The starting design is a minibinder that lays two helices against a largely helical patch of the ferric uptake regulation protein.

Target sequence: MNQDQLLQRAERLCEQRGIRFTPTRRQVFRLLAAHGNAISAYDLLAQLQQTEAHAKPPTVYRALDFLLEQGFAHKVESLNAFIFCCHFDHAHPMQLLICDRCGEVVELHDSAIDGAFSEQAHLHGFTITNKTIEAHGQCARCTPTVGSQHEG

Starting design: MSGSSRRERRERRRRMHRELRREFERYLERFDRRLERAERRGSPEAARLEEEFEALNMLYMYFMASEENLDEVRAEFDRRARRN

Modelled complex:
């Protein structure tokens, strides 16, 4: 789905929810969707200022609050950064692979992973009310192919 | 130490963070209007106000980066607000 199609779907959802999808909120949505990786509020503000020169930090944080509330974005707490949620019109837990080197984020949708957590929660008497799973490592581009690897 | 006491402490700090955020954002809005007026009038104070506004916005970004920054930011924000 291209960025224009994603934006149109978000606009429809906002209309159905009775909330305003302001020009600033749309622009931050576009910037997140186009970035593809985790982006800090600082870098996002710098990009927003290219089209809204007078944007200030509260401007970007208010837009981020909106996008987070609507499920259009997620915060990666460990990176203090934000990612676009391309499945924003579906309720789902977040399952993320995060590259600590370049900030690439891979969103997973694996029911076996969710099932394992639910089973463990049940065994320990937990009721899960919210869940985000983050796994940190290195993506294929950041993984060295030289060193201790042995060809056998 | 009890889990109830830790939970109460976390909840209090989160409330304090939200309260400072609202206060900080309101202050930034008033400061921005003050700067705009100074710029329109060609006031000699406009350059100083612009530098302070940038510093306040940077402090706000630092504040928003982590709830752990709360005590440091509260002290610095209050100091700058009294000065200006």
């Amino acid at each position: 789905m291209n960025q224009d199609q994603l934006l149109q779907r978000a606009e429809r959802l906002c209309e159905q929810r009775g909330i305003r999808f302001t020009p600033t909120r749309r622009q931050v949505f576009r910037l997140l969707a186009a970035h593809g990786n985790a982006i800090s509020a600082y870098d996002l503000l710098a990009q927003l200022q290219q089209t809204e020169a007078h944007a200030k930090p509260p401007t970007v944080y208010r837009a981020l609050d909106f996008l987070l509330e609507q499920g259009f974005a997620h915060k990666v707490e460990s990176l203090n950064a934000f990612i676009f949620c391309c499945h924003f019109d579906h309720a789902h837990p977040m399952q993320l692979l995060i590259c600590d080197r370049c900030g690439e984020v891979v969103e997973l949708h694996d029911s076996a992973i969710d099932g394992a957590f639910s089973e463990q929660a049940h065994l320990h008497g937990f009721t899960i009310t919210n869940k985000t799973i983050e796994a940190h490592g290195q993506c294929a581009r950041c993984t060295p192919t030289v060193g201790s690897q042995h060809e056998g | 130490m009890s889990g109830s006491s830790r939970r109460e402490r976390r909840e209090r700090r989160r409330r304090m963070h939200r309260e400072l955020r609202r206060e900080f954002e309101r202050y930034l809005e008033r400061f921005d209007r003050r700067l705009e007026r100074a710029e329109r009038r060609g006031s000699p104070e406009a350059a100083r106000l612009e530098e302070e506004f940038e510093a306040l916005n940077m402090l706000y970004m630092y504040f928003m980066a982590s709830e752990e920054n709360l005590d440091e930011v509260r002290a610095e924000f209050d100091r700058r607000a009294r000065r200006n």

The binder's first helix forms salt bridges to target Arg62 and Asp65 and rests on target Pro58. Its second helix covers target Ala41, Tyr42, Lys56, Pro57, Pro58 and Tyr61. All structures and binding effects described here are computed, not measured. Every swap is in the binder, and each trial builds on the best design so far.

Q: What happens to affinity with glutamate 25 to methionine, asparagine 57 to aspartate and tyrosine 60 to valine? Glu25 touches target Pro58 and Arg62, Asn57 meets target Pro57, and Tyr60 spans both prolines and target Tyr61.

A: Predicted affinity falls sharply, and no reliable pose emerges. Losing a salt bridge and a broad aromatic surface could explain it, though the three swaps cannot be judged separately.

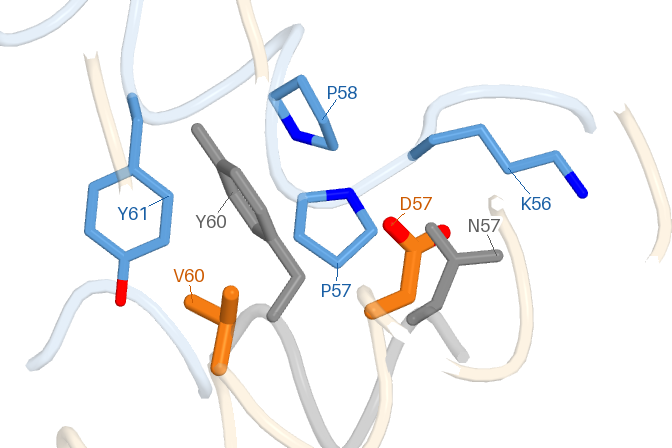
Asparagine 57 to aspartate and tyrosine 60 to valine near target Lys56, Pro57, Pro58 and Tyr61, with old side chains gray, new ones orange and target residues blue. Here and below, any dashes link polar atoms that lie close in one sampled model; some don't hold up in repeat predictions, and the text doesn't count them.

Q: Would glutamate 25 to methionine, leucine 28 to arginine and asparagine 57 to arginine beat the starting design? Glu25 pairs with target Arg62, while Leu28 and Asn57 lie against the target's prolines.

A: Probably not; it is predicted to fall far short, with its placement uncertain. Trading an acid away and adding two positive charges may suit a site bearing Lys56 and Arg62 poorly.

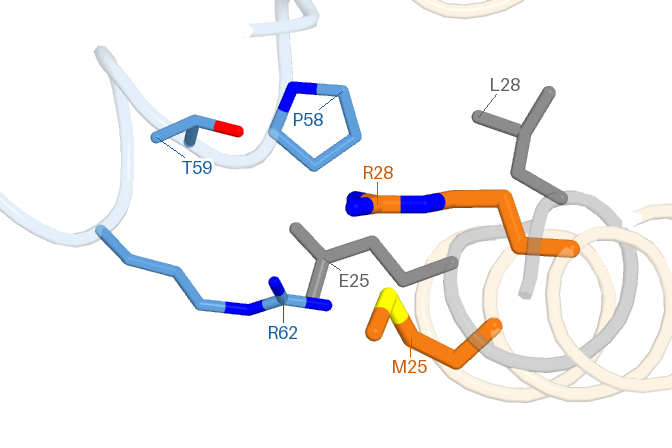
Leucine 28 to arginine and glutamate 25 to methionine, overlaid on the earlier pose near target Pro58, Thr59 and Arg62.

Q: How do asparagine 57 to tyrosine and methionine 64 to isoleucine rate for affinity? The old residues touch target Pro57 and Tyr61, respectively.

A: Strongly negative, by prediction. The model finds no convincing arrangement. Tyrosine may crowd the proline, or branched isoleucine may fit the target's ring less well than flexible methionine.

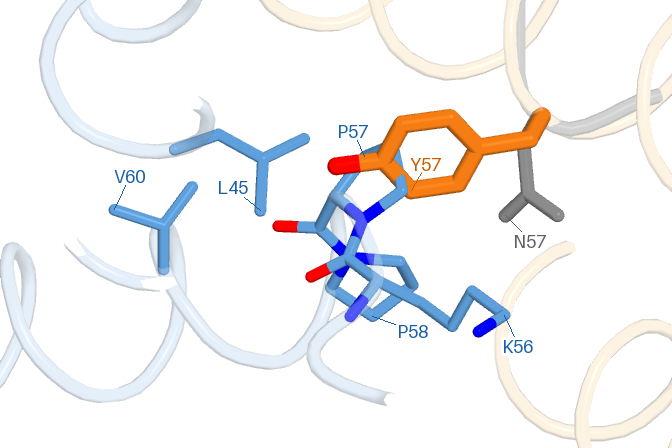
Asparagine 57 to tyrosine, overlaid on the earlier pose near target Leu45, Lys56, Pro57, Pro58 and Val60.

Q: What do arginine 21 to histidine and leucine 28 to isoleucine do to affinity? Arg21 pairs with target Asp65, and Leu28 rests on target Pro58.

A: Computed affinity drops steeply, and the docking becomes doubtful. Shorter, mostly neutral histidine probably cannot keep the salt bridge, and isoleucine's different branching may also matter.

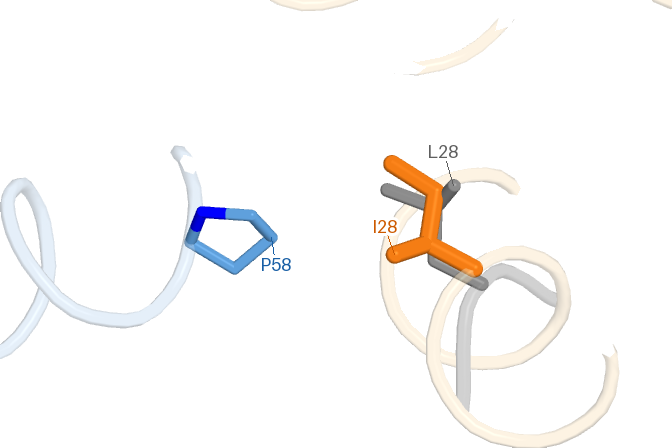
Leucine 28 to isoleucine beside target Pro58.

Q: Would a variant with glutamate 25 to aspartate and leucine 28 to phenylalanine bind better? Both old residues touch target Pro58, and Glu25 also pairs with target Arg62.

A: Probably not; its predicted binding is much weaker. Asp25 keeps the salt bridge but leaves Pro58. Phe28 reaches target Lys56, Pro57 and Pro58, and binder Asp32 gains a salt bridge to Lys56. These contacts do not readily explain so large a loss.

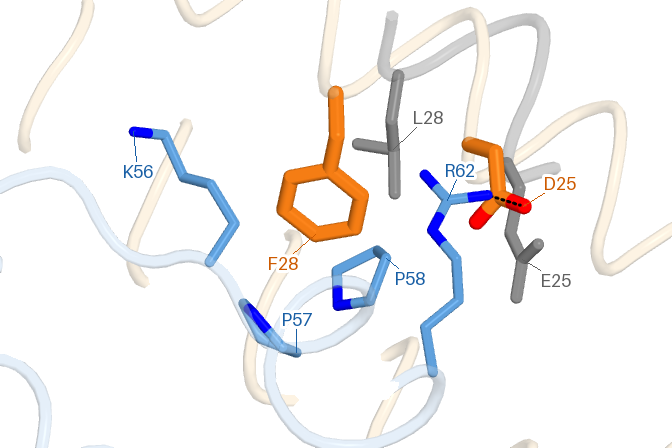
Leucine 28 to phenylalanine and glutamate 25 to aspartate near target Lys56, Pro57, Pro58 and Arg62.

Q: Are arginine 21 to aspartate and glutamate 29 to methionine positive, negative or null for affinity? Arg21 bridges to target Asp65; Glu29 has no lasting target contact.

A: Most likely very negative, with no dependable pose predicted. An acid facing Asp65 would plausibly turn attraction into repulsion.

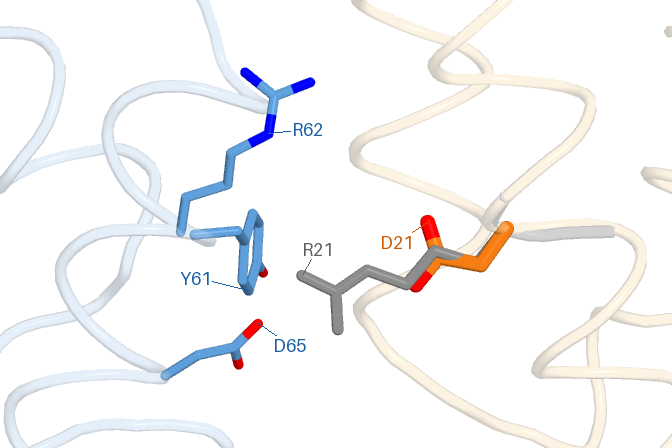
Arginine 21 to aspartate, overlaid on the earlier pose near target Tyr61, Arg62 and Asp65.

Q: How does affinity respond to phenylalanine 53 to serine and phenylalanine 63 to leucine? In the second helix, Phe53 leans on target Lys56, while Phe63 makes no regular contact.

A: Predicted affinity rises, and both swaps carry forward into the new best design so far. Neither new residue touches the target consistently, so contacts leave the gain unexplained. Removing a bulky ring may give Lys56 room.

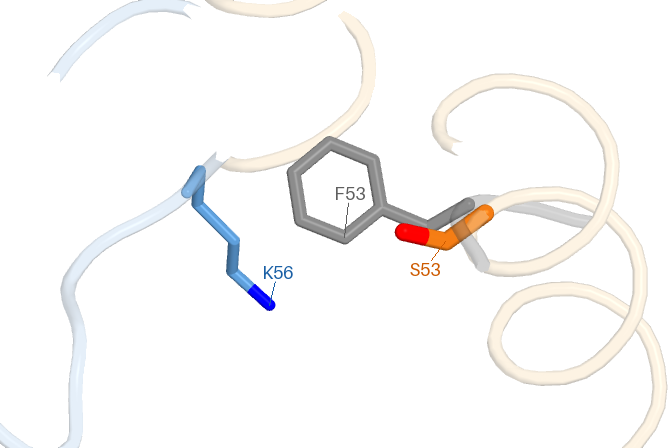
Phenylalanine 53 to serine beside target Lys56.

Q: Would glutamate 25 to asparagine and methionine 64 to glutamate improve on that design? Glu25 meets target Pro58 and Arg62, and Met64 lies against target Tyr61.

A: Probably not; it is expected to bind far more weakly, and its position is unresolved. Neutral asparagine cannot form a salt bridge, and glutamate puts charge where a nonpolar contact was. Either could hurt.

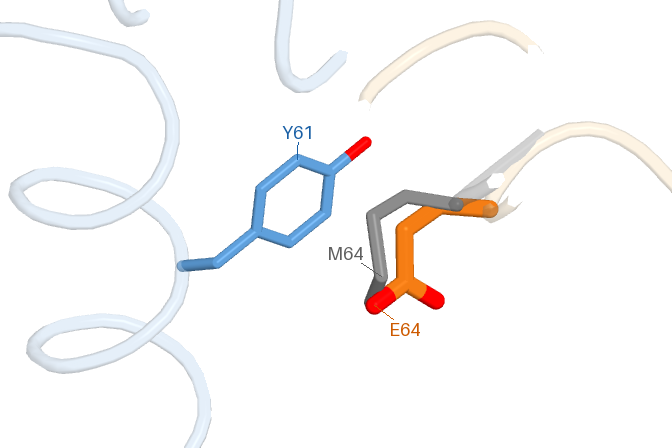
Methionine 64 to glutamate beside target Tyr61.

Q: How do aspartate 32 to glutamate, asparagine 57 to aspartate and methionine 61 to phenylalanine rate? Asp32 grazes target Lys56, Asn57 touches target Pro57, and Met61 sits among target Ala41, Tyr42, Pro57 and Tyr61.

A: Positive for predicted affinity, so all three are kept. Glu32 lies along Lys56 and forms a salt bridge with it; Asp57 pairs with the same lysine while still touching Pro57. Phe61 keeps methionine's contacts and adds target Leu45. Binder Ser53 now hydrogen-bonds to Lys56, and binder Met58 meets target Tyr42.

Charge pairing and a better-filled hydrophobic patch probably help, though no single swap can take the credit. Asp57 also appeared in the first trial, so its companions there, or the design around it, likely caused that loss.

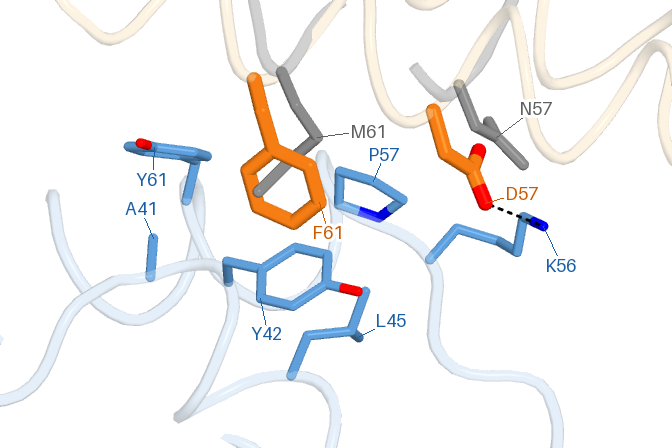
Methionine 61 to phenylalanine and asparagine 57 to aspartate among target Ala41, Tyr42, Leu45, Lys56, Pro57 and Tyr61.

Q: What happens to affinity with glutamate 25 to tryptophan and alanine 65 to isoleucine? Glu25 engages target Pro58 and Arg62, while Ala65 just brushes target Asn80.

A: Modelled affinity plunges, and no trustworthy pose remains. The salt bridge to Arg62 is no longer possible, and either larger side chain might crowd the interface.

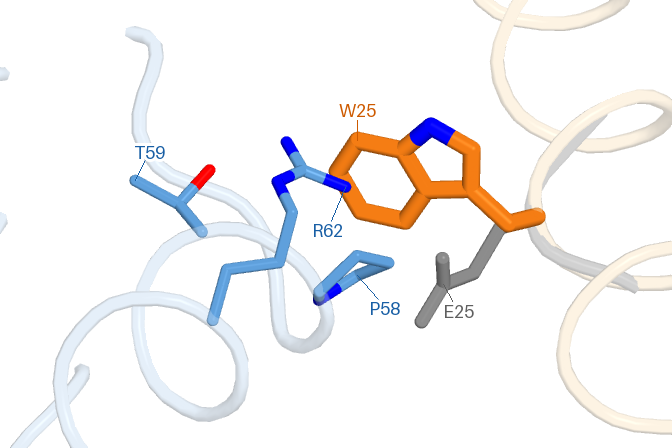
Glutamate 25 to tryptophan, overlaid on the earlier pose near target Pro58, Thr59 and Arg62.

Q: Would arginine 21 to tyrosine and glutamate 25 to asparagine beat the best design so far? The old residues pair with target Asp65 and Arg62, respectively.

A: Probably not; predicted binding is far poorer, with no clear placement. Both replacements are neutral, which suggests that hydrogen-bonding groups cannot stand in for this pair of charges.

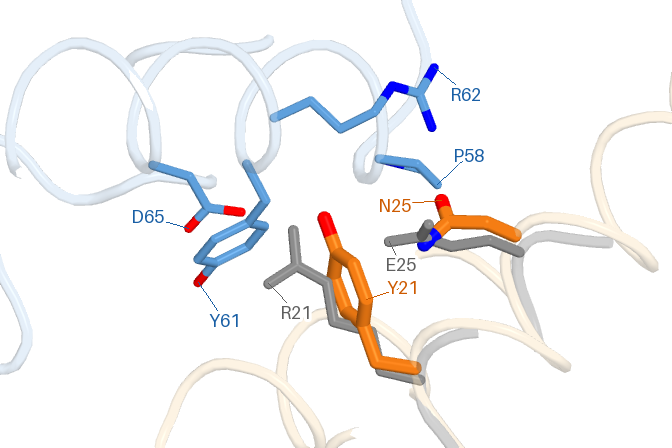
Arginine 21 to tyrosine and glutamate 25 to asparagine, overlaid on the earlier pose near target Pro58, Tyr61, Arg62 and Asp65.

Q: How do aspartate 57 to tryptophan and tyrosine 60 to isoleucine rate? Asp57 meets target Lys56 and Pro57; Tyr60 covers target Pro57, Pro58 and Tyr61.

A: Heavily negative for computed affinity, leaving the pose in doubt. Tryptophan replaces a paired charge with bulk. Isoleucine, like valine earlier, lacks the flat ring that probably suits the prolines.

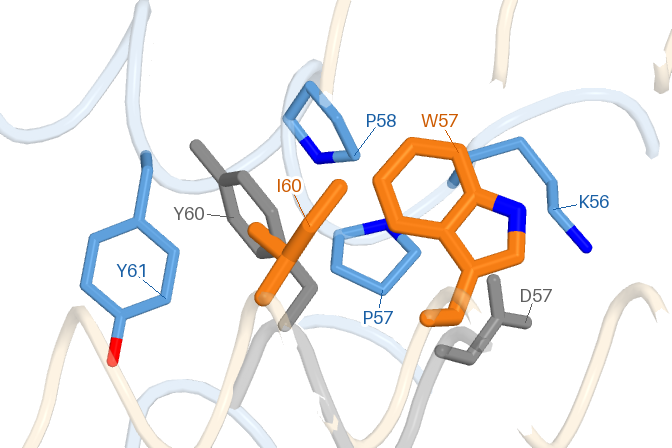
Aspartate 57 to tryptophan and tyrosine 60 to isoleucine, overlaid on the earlier pose near target Lys56, Pro57, Pro58 and Tyr61.

Q: Where does affinity go with glutamate 32 to glutamine, aspartate 57 to alanine and methionine 58 to isoleucine? Both acids pair with target Lys56, and Met58 touches target Tyr42.

A: Predicted affinity falls a long way. Gln32 only skims Lys56, Ala57 keeps just the Pro57 contact, and Ile58 slips away from Tyr42. Binder Ser53 also loses its hydrogen bond. Dismantling the network around the lysine is a likely cause, though the Tyr42 contact may count too.

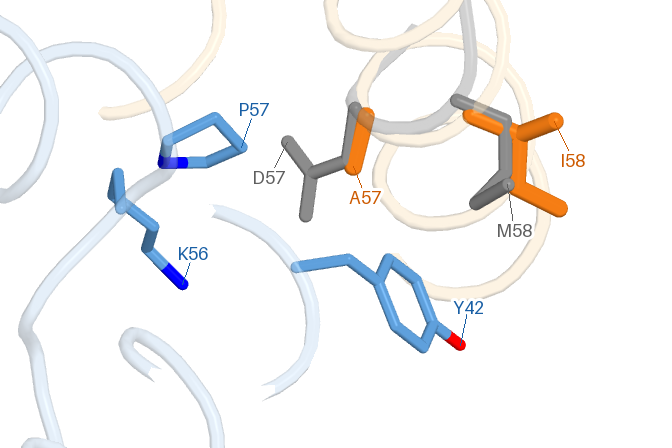
Aspartate 57 to alanine and methionine 58 to isoleucine near target Tyr42, Lys56 and Pro57.

Q: Would glutamate 32 to alanine, phenylalanine 61 to aspartate and alanine 65 to isoleucine make a stronger binder? Glu32 pairs with target Lys56, Phe61 fills the patch around target Tyr42, and Ala65 grazes target Asn80.

A: Probably not; it is predicted to trail badly and finds no settled pose. Burying aspartate among hydrophobic residues should be costly, and alanine gives up a salt bridge.

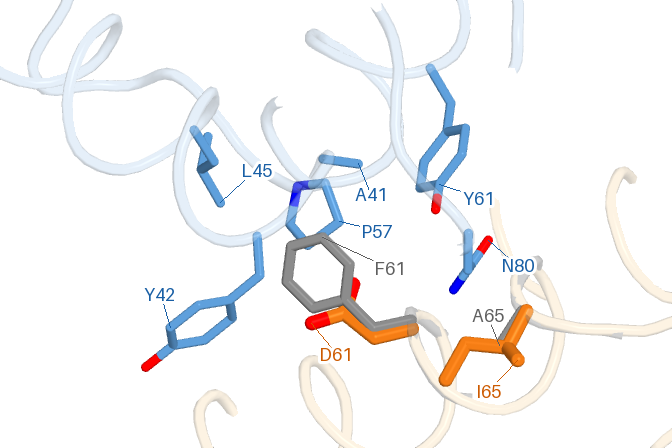
Phenylalanine 61 to aspartate and alanine 65 to isoleucine, overlaid on the earlier pose near target Ala41, Tyr42, Leu45, Pro57, Tyr61 and Asn80.

Q: How do tyrosine 27 to phenylalanine, glutamate 32 to arginine and arginine 41 to alanine rate? Of these first-helix residues, only Glu32 holds a steady contact, with target Lys56.

A: Most likely a large negative, and the predicted placement is unreliable. Arg32 may repel the lysine, although the other swaps could affect the binder's own fold.

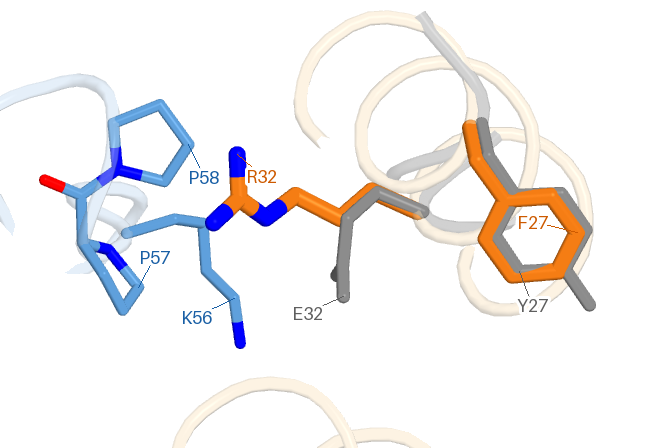
Glutamate 32 to arginine and tyrosine 27 to phenylalanine, overlaid on the earlier pose near target Lys56, Pro57 and Pro58.

Q: What happens to affinity with leucine 28 to methionine and glutamate 39 to arginine? Leu28 rests on target Pro58, while Glu39 has no persistent target contact.

A: Predicted affinity rises, and both swaps stay. Met28 still touches Pro58, and Arg39 makes no steady contact, so the contacts offer no clear reason. Flexible methionine may settle against the proline more comfortably.

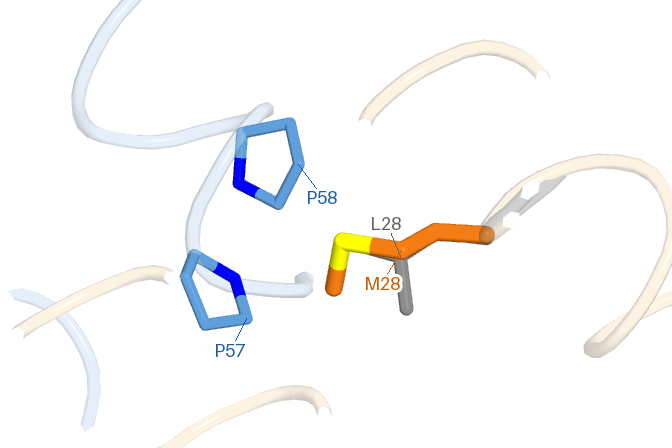
Leucine 28 to methionine beside target Pro57 and Pro58.

The best design overall carries Met28, Glu32, Arg39, Ser53, Asp57, Phe61 and Leu63. It is predicted to bind far better than the start, with a confidently modelled interface.

Final design: MSGSSRRERRERRRRMHRELRREFERYMERFERRLERARRRGSPEAARLEEESEALDMLYFYLMASEENLDEVRAEFDRRARRN

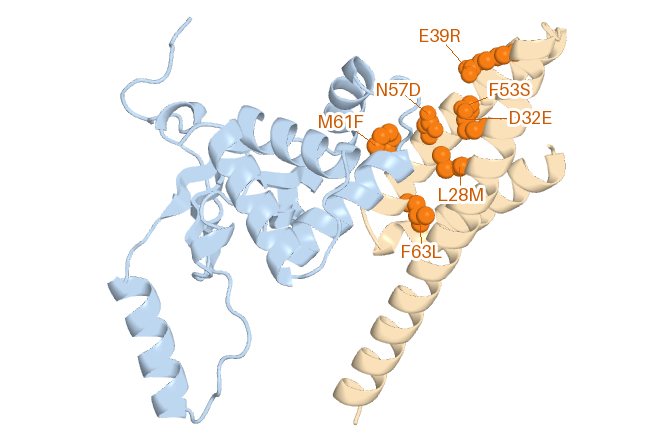
The final complex, with the target pale blue, the binder pale orange and side chains that differ from the start shown as orange spheres.

Because the swaps came in groups, each position's preference is an inference. The predictions favor a hydrophobic center flanked by matched charges. On the binder, that center is Phe61 against target Ala41, Tyr42, Leu45, Pro57 and Tyr61, with aromatic Tyr60 across both prolines. Methionines at binder positions 28, 58 and 64 meet target Pro58, Tyr42 and Tyr61, respectively.

Around the center, they favor binder Arg21 opposite target Asp65 and binder Glu25 opposite target Arg62, where even the variant with aspartate fares poorly. Target Lys56 is best served by acids at binder positions 32 and 57, with a small hydrogen-bonding serine at 53.

They argue against neutralizing or reversing these charges, putting acids at binder positions 61 or 64, using large rings at 25, 28 or 57, and placing branched isoleucine or valine at the contacts where they were tried.